User: The target is the HTH-type transcriptional repressor NsrR.

Target sequence: MRLTSFTDYGLRVLMRLAGAPERAFSTTDLAAEFGVSRHHLAKVVSVLAAAGLLETRRGGGGGAMLARPAETIRIGDVVALLESDQAVVECFAPGGHGCTLMPGCRLKSRLAHAEAAFIADLNRSTLADCTYRPDTV

Starting binder: GEEEEIALKQLGYFLDILVDLGEITDEEAERLYEAAKKNRSAMERFKYVYRYFLDSDDDDDDEIMDWVLEELKRALRES

Predicted structure:
Amino acid sequence: MRLTSFTDYGLRVLMRLAGAPERAFSTTDLAAEFGVSRHHLAKVVSVLAAAGLLETRRGGGGGAMLARPAETIRIGDVVALLESDQAVVECFAPGGHGCTLMPGCRLKSRLAHAEAAFIADLNRSTLADCTYRPDTV
Amino acid sequence: GEEEEIALKQLGYFLDILVDLGEITDEEAERLYEAAKKNRSAMERFKYVYRYFLDSDDDDDDEIMDWVLEELKRALRES
């Protein structure tokens, strides 16, 4: 299974914040660190804030910080959140589908189980297990 | 209500990000926040604009951000 770039950057943001939980990170600085558009990362940070995973504030010393302890954040839950509008096949797509094999599709059932197993396995880890510090080298 | 408080908190976070990016000033963010708090029409416009931004194609983020900023500034003029 291949994660979207949106999910990749979402995980990177969270791992970076978890590596220095007392520090607020500007979205501009994070975008520069990751080599991604400022506006794309703004979308990522906004989704994470709306989900209650980080908080933002304005002014000097402003930026993003984790909203709750890294050990309370399960990796699988983060992936599920960030991939929520992505389906393995069109049968799982949110809203209207192009799939004509409903209901009773055995392949759809198999894929749903695989997705659940993938998320469950990731949930064996917390964000605290996966911090990122781009130390001065 | 409670739904309005949640939406207002989400707006606050988004405005903080826009200030951090240098797209709006602290003063503009505060005015937008207060307008949405007091005016249901302004809040509904924010929800629409914000949702459109979140759902937009990643390749269009710069163009969509320009549109977002214009819609927010219009809301300031109309509030």

Reply: All the structures and effects on binding discussed here are computed predictions, not measurements.

User: In the first trial, can E23N, F53L, S56T and D58N be regarded as beneficial for engaging the target?

Reply: No, they are predicted to be highly detrimental. The binder's loop residues Glu23 and Asp58 give up salt bridges to target Arg38 and Lys43, and binder Thr56 loses the serine's hydrogen bonds to that lysine. Removing acids from this basic patch may be costly. The starting design remains the template, the best so far, on which each trial builds.

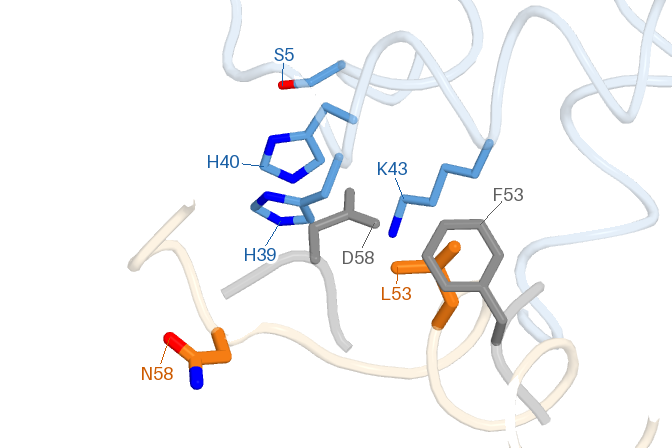
F53L and D58N near target His39, His40 and Lys43, with old side chains gray, new ones orange and target residues blue. Each close-up shows one of several predicted models, with close polar atoms joined by dashes; a bond that most other predictions lack is treated as absent in the text.

User: Is the interaction likely to be reinforced by A29I and E30D?

Reply: No, it is likely undermined. In the binder's second helix, Ile29 still rests against target Arg58, and the shorter Asp30 still forms a salt bridge with it. The contacts don't explain the decline.

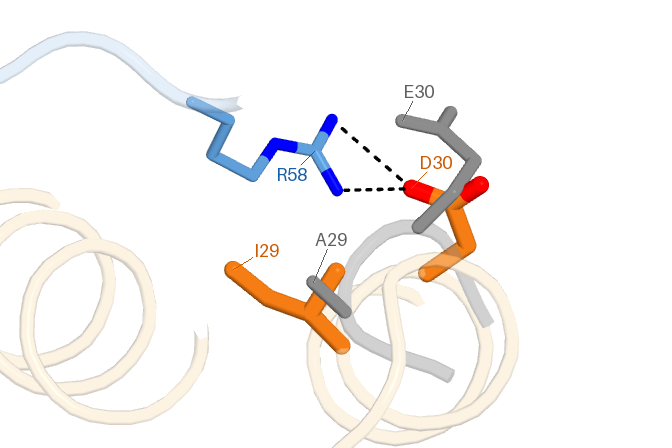
A29I and E30D beside target Arg58.

User: Should I prioritize Y13D, F14M, D61E and D66A when choosing binders to make?

Reply: No, deprioritize this combination; predicted binding falls. Binder Asp13 keeps the tyrosine's contact with target Ala49 but not with Glu55 or Thr56. Binder Glu61 reaches target Ser37 but loses the salt bridge to Lys43. The other two replacements make no lasting contact, and the blame can't be apportioned.

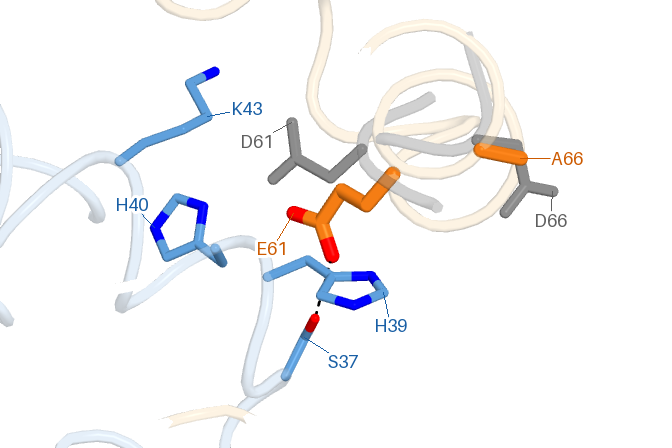
D61E and D66A, with target Ser37, His39, His40 and Lys43.

User: Can F14M with D16E be considered beneficial?

Reply: No, the pair is predicted to be very detrimental, leaving no reliable binding arrangement. In the template's first helix, Phe14 only grazes target Ser46, whereas Asp16 hydrogen-bonds to target Thr56 and pairs with Arg58. Glutamate's extra carbon may spoil that fit.

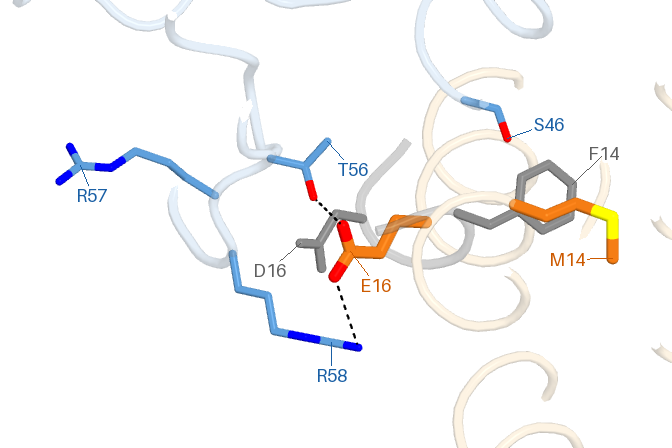
D16E and F14M, with target Ser46, Thr56, Arg57 and Arg58.

User: Are Y13R, I17L, F53L and L54V likely to reinforce the interaction?

Reply: No, they likely undermine it severely. Binder Arg13 loses target Glu55 and Thr56, Leu17 loses target Ala42, and Leu53 retains only a backbone hydrogen bond to target Lys43. The new side chains may fit this surface less closely despite mostly staying hydrophobic.

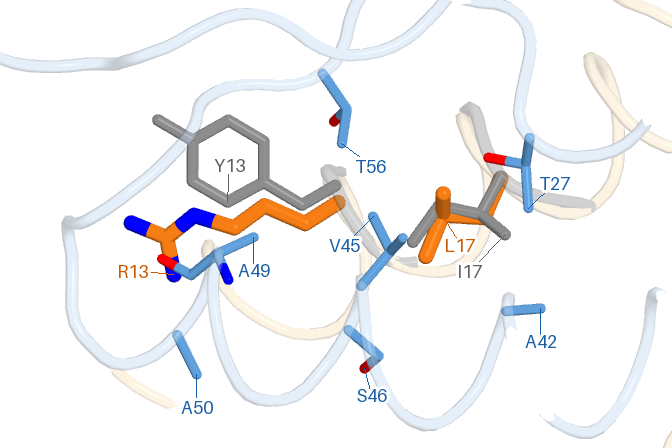
I17L and Y13R near target Ala42, Val45, Ser46, Ala49 and Thr56.

User: Should I prioritize I17M with S56G?

Reply: No, predicted binding falls sharply. Binder Ile17 nestles among target Ala42, Val45, Ser46 and Thr56; methionine touches only Ala42 and Thr27. Binder Gly56 has no hydroxyl to offer target Lys43. Isoleucine's compact, branched shape may suit this site, though either replacement could be responsible.

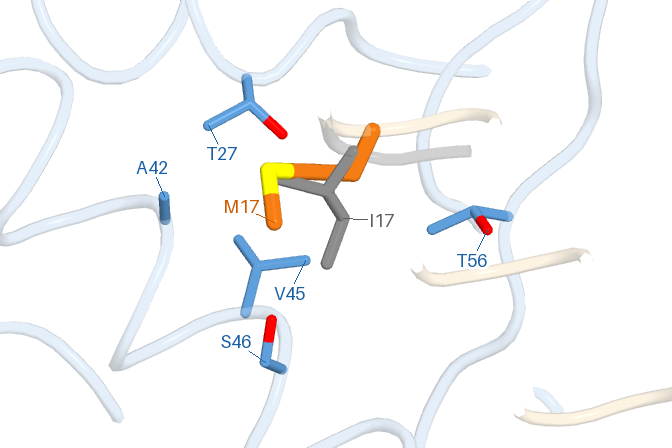
I17M among target Thr27, Ala42, Val45, Ser46 and Thr56.

User: Can D16T and D61Q be regarded as beneficial?

Reply: No, they are modelled as strongly detrimental. Both stay against the target but lose their polar bonds: binder position 16 to target Thr56 and Arg58, and position 61 to target His40 and Lys43. Mere contact is apparently insufficient.

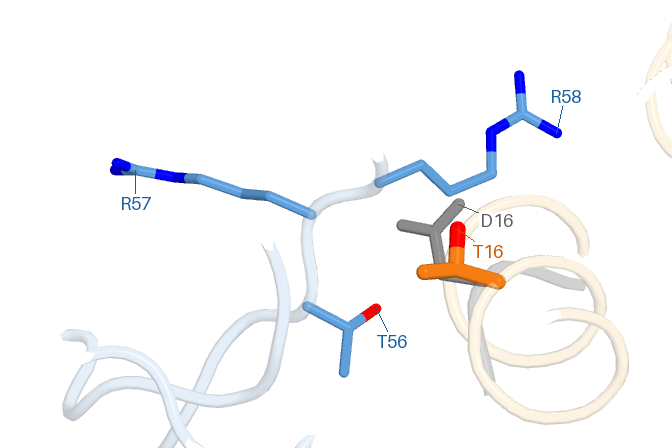
D16T beside target Thr56, Arg57 and Arg58.

User: Is the interaction likely to be reinforced by D16E, D20T, F53Y and L54E?

Reply: No, it is likely badly undermined, and the binder can't be placed with confidence. The set disturbs binder Asp16's bond to target Thr56, Asp20's bonds to target Thr27, and Phe53's contact with target Lys43. D16E again accompanies a large drop, though never alone.

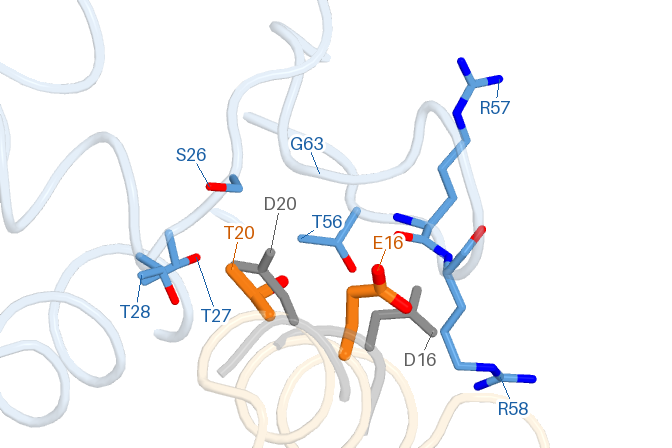
D20T and D16E laid onto the earlier design's pose, near target Ser26, Thr27, Thr56 and Arg58.

User: Should I prioritize Y13D with D16N?

Reply: Yes, prioritize the pair; predicted binding rises, and this becomes the template. Binder Asp13 and Asn16 both hydrogen-bond to target Thr56, and binder Asp26 now reaches target Gly59 and Gly60. Asparagine preserves aspartate's length but gives up the salt bridge to target Arg58. Y13D earlier appeared in a losing set, so context may matter: a neutral residue at 16 perhaps avoids repulsion between acids one helical turn apart.

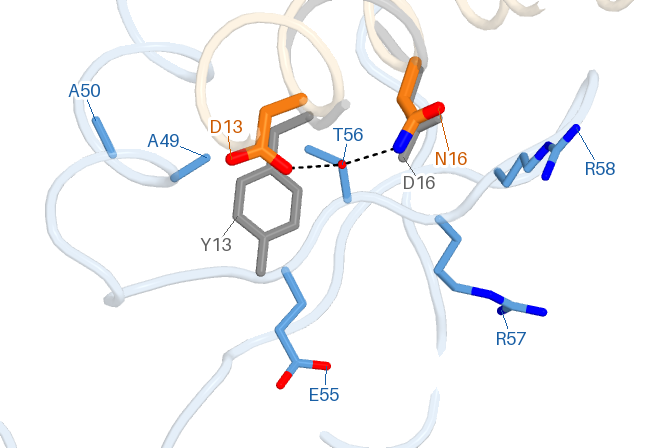
D16N and Y13D near target Ala49, Thr56, Arg57 and Arg58.

User: Can Q10L, N16D, E30R and L54I be considered beneficial?

Reply: No, they are predicted to be inconsequential, so the template stays. Binder Asp16 regains its salt bridge to target Arg58 while Arg30 abandons one. Binder Leu10 meets target Ala50, and Ile54 trades target Lys43 for Val47. Gains and losses may cancel.

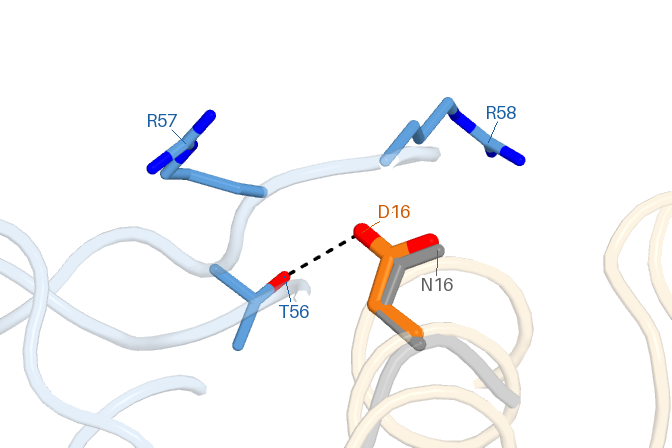
N16D beside target Thr56, Arg57 and Arg58.

User: Are I17L, D20E, S56Q and D62G likely to reinforce the interaction?

Reply: No, they likely undermine it greatly. Binder Glu20 adds hydrogen bonds to target Ser26 and Thr27, but Leu17 leaves target Val45, Ser46 and Thr56. Binder Gln56 and Gly62 lose side-chain bonds to target Lys43 and His39, respectively. The new bonds apparently can't compensate.

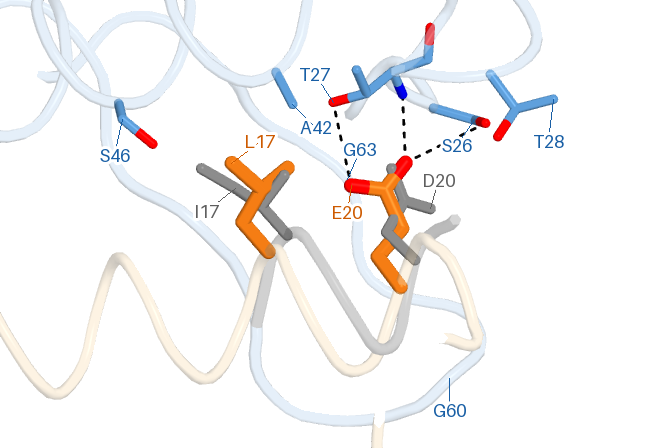
D20E and I17L near target Ser26, Thr27, Ala42 and Ser46.

User: Should I prioritize L21N, E30D, F53G and L54E?

Reply: No, predicted binding drops steeply, with no dependable model of the complex. The binder loses hydrophobic side chains facing target Thr27 and Thr28 (Leu21) and Lys43 (Phe53 and Leu54). Glycine may also destabilize the binder's third helix.

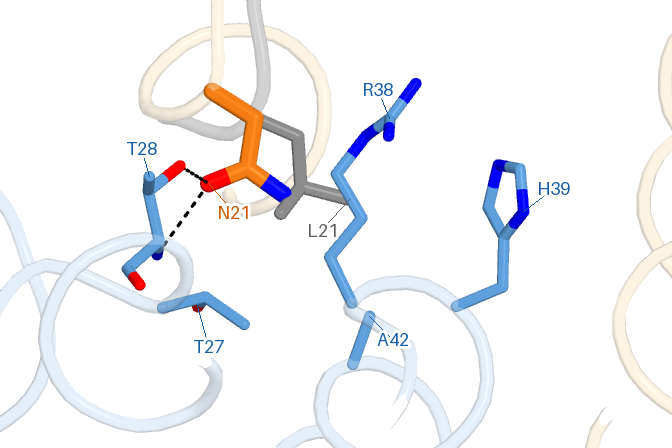
L21N near target Thr27, Thr28, Arg38 and His39.

User: Can E30F, L54P, D62V and M65I be regarded as beneficial?

Reply: No, they are computed to be highly detrimental. Binder Phe30 loses the salt bridge to target Arg58, and Val62 touches target His39 without hydrogen-bonding. Binder Pro54 shifts from target Lys43 to Val47 and may distort its helix, while binder Asp58 loses its pairing with that lysine.

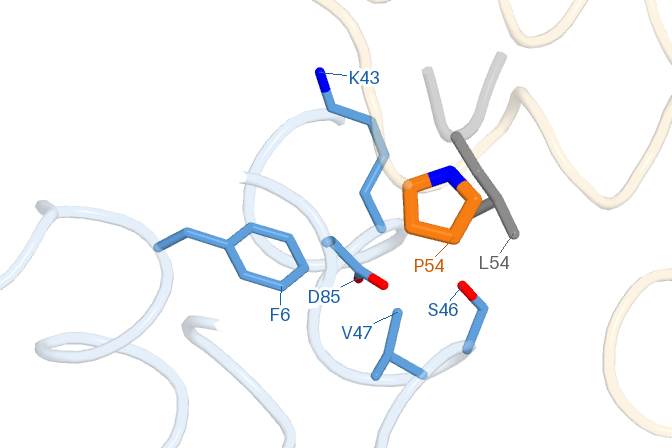
L54P near target Lys43, Ser46 and Val47.

User: Is the interaction likely to be reinforced by L21M, E23M, D61E and M65F?

Reply: Yes, it is likely reinforced, and this becomes the template. Binder Met23 surrenders a salt bridge to target Arg38, but Glu61, in the fourth helix, forms one and hydrogen-bonds to the backbone of target Arg38 and His39. Binder Met21 and Phe65 both lie against that arginine, whose long side chain offers nonpolar surface. The four may work together, since D61E bonded differently in its earlier, losing combination.

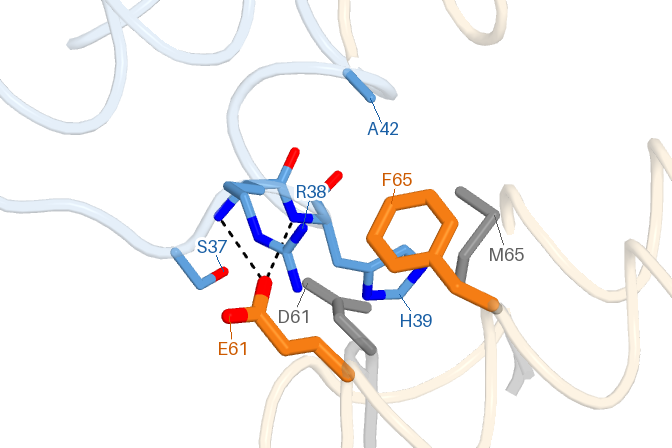
D61E and M65F by target Ser37, Arg38 and His39, with the old binder laid onto the new pose.

User: Should I prioritize K9L, G12Q, A29D and E61H?

Reply: No, predicted binding falls considerably, and the binder shifts position. Binder His61 loses glutamate's hold on target Arg38 and His39, and Leu9 loses lysine's bond to the backbone of target Ala49. Binder Gln12 and Asp29 gain bonds to target Thr56 and Arg58, but Asp13 and Asn16 lose theirs to that threonine. The new contacts seem to displace more useful ones.

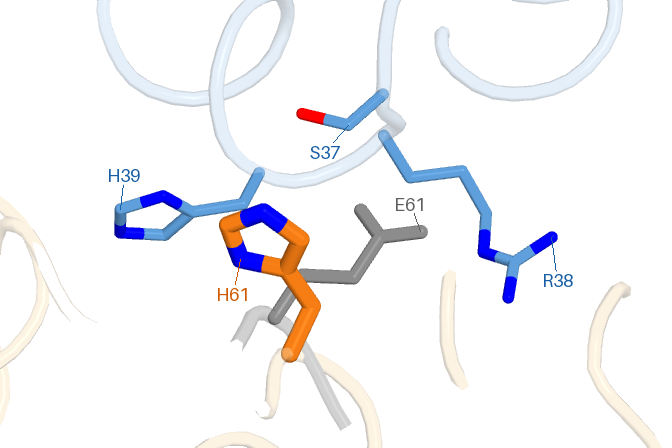
E61H near target Ser37, Arg38 and His39.

User: Can E30D, F53S, L54F and S56F be considered beneficial?

Reply: No, they are predicted to be very detrimental, although binder Asp30 pairs with target Arg58. Binder Ser53 can't cover target His39, Ala42 and Lys43 as phenylalanine did, and Phe56 loses the serine's hydrogen bonds. This patch seems to favor a ring at 53 and a small polar residue at 56.

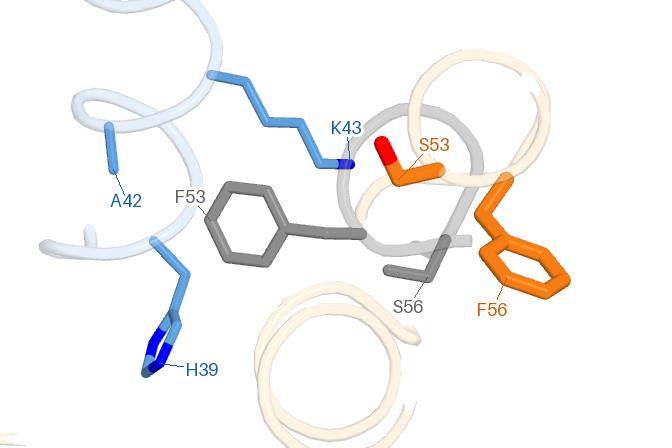
S56F and F53S by target His39, Ala42 and Lys43.

User: Are I17M, D20A, Y50Q and F53Y likely to reinforce the interaction?

Reply: No, they likely undermine it heavily, and no credible bound arrangement emerges. All four alter binder contact residues, including Asp20, which bonds to the backbone of target Thr27, and Tyr50, which bonds to target Ser46. No single cause can be identified.

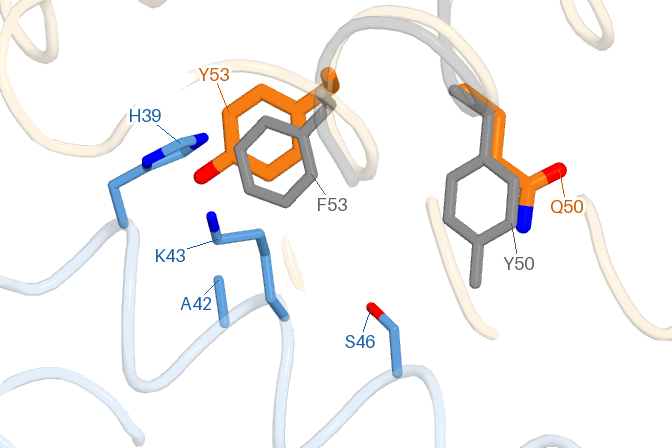
F53Y and Y50Q near target His39, Ala42, Lys43 and Ser46.

User: Should I prioritize D20Y, D26E, S56T and F65L?

Reply: No, predicted binding falls a long way. Binder Tyr20 trades target Ser26 and Thr27 for Thr28, Arg57 and the loop around Gly63, and binder Ile17 and Met21 also leave that Thr27. Binder Thr56 and Leu65 both lose target His39. The bulky tyrosine may unseat the first helix.

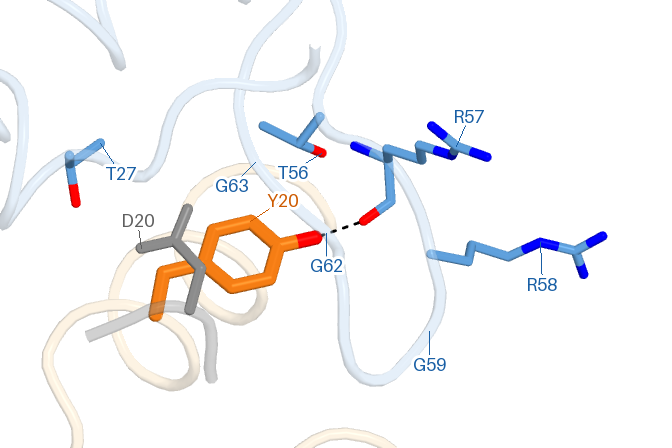
D20Y near target Thr27, Arg57, Gly62 and Gly63.

User: Can V19A with D59E be regarded as beneficial?

Reply: No, the pair is predicted to be inconsequential, so the template stays. Binder Ala19 still touches target Arg58, and loop position 59 makes no sustained contact with either acid.

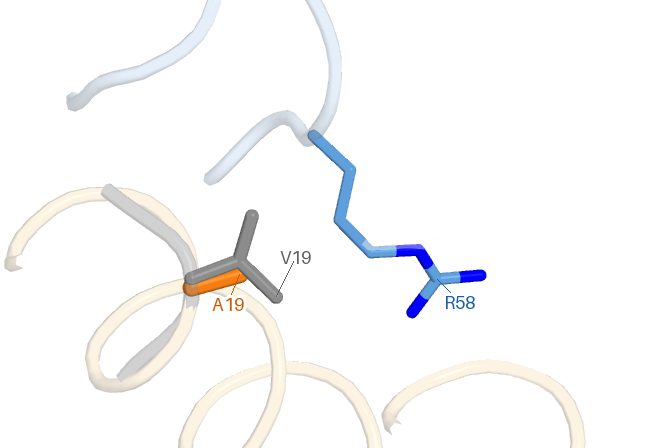
V19A beside target Arg58.

User: Which design is best overall?

Reply: The best predicted binder has a confidently modelled interface and carries Y13D and D16N, plus L21M, E23M, D61E and M65F.

Final binder: GEEEEIALKQLGDFLNILVDMGMITDEEAERLYEAAKKNRSAMERFKYVYRYFLDSDDDDEDEIFDWVLEELKRALRES

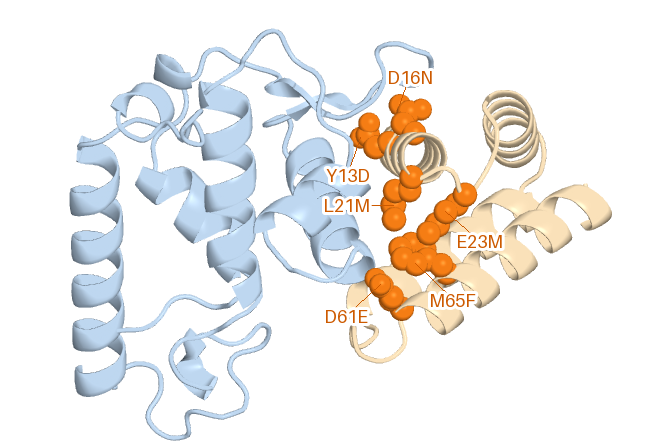
The final complex, with the target pale blue, the binder pale orange and side chains that differ from the start as orange spheres.

User: What does this target want from a binder?

Reply: Replacements always came in groups, so individual preferences are inferences. On the binder's first helix, the predictions favor short polar side chains, Asp13 and Asn16, bonding to target Thr56. They also favor branched, hydrophobic Ile17 against target Val45 and Ser46, and Asp20 at the backbone of target Thr27.

Around target Arg38, His39, His40 and Lys43, the predictions favor acids at binder positions 58, 61 and 62, flanked by nonpolar Met21, Phe53 and Phe65. The binder's small Ser56 adds hydrogen bonds there, and its Tyr50 bonds to target Ser46. Salt bridges to target Arg58 appear dispensable.

The predictions argue against glutamate or threonine at binder position 16, neutral residues at 61, and acids or proline at 54. Above all, they favor keeping binder Ile17, Asp20, Phe53 and Ser56: every trial replacing any of them, even conservatively, shows a large predicted loss.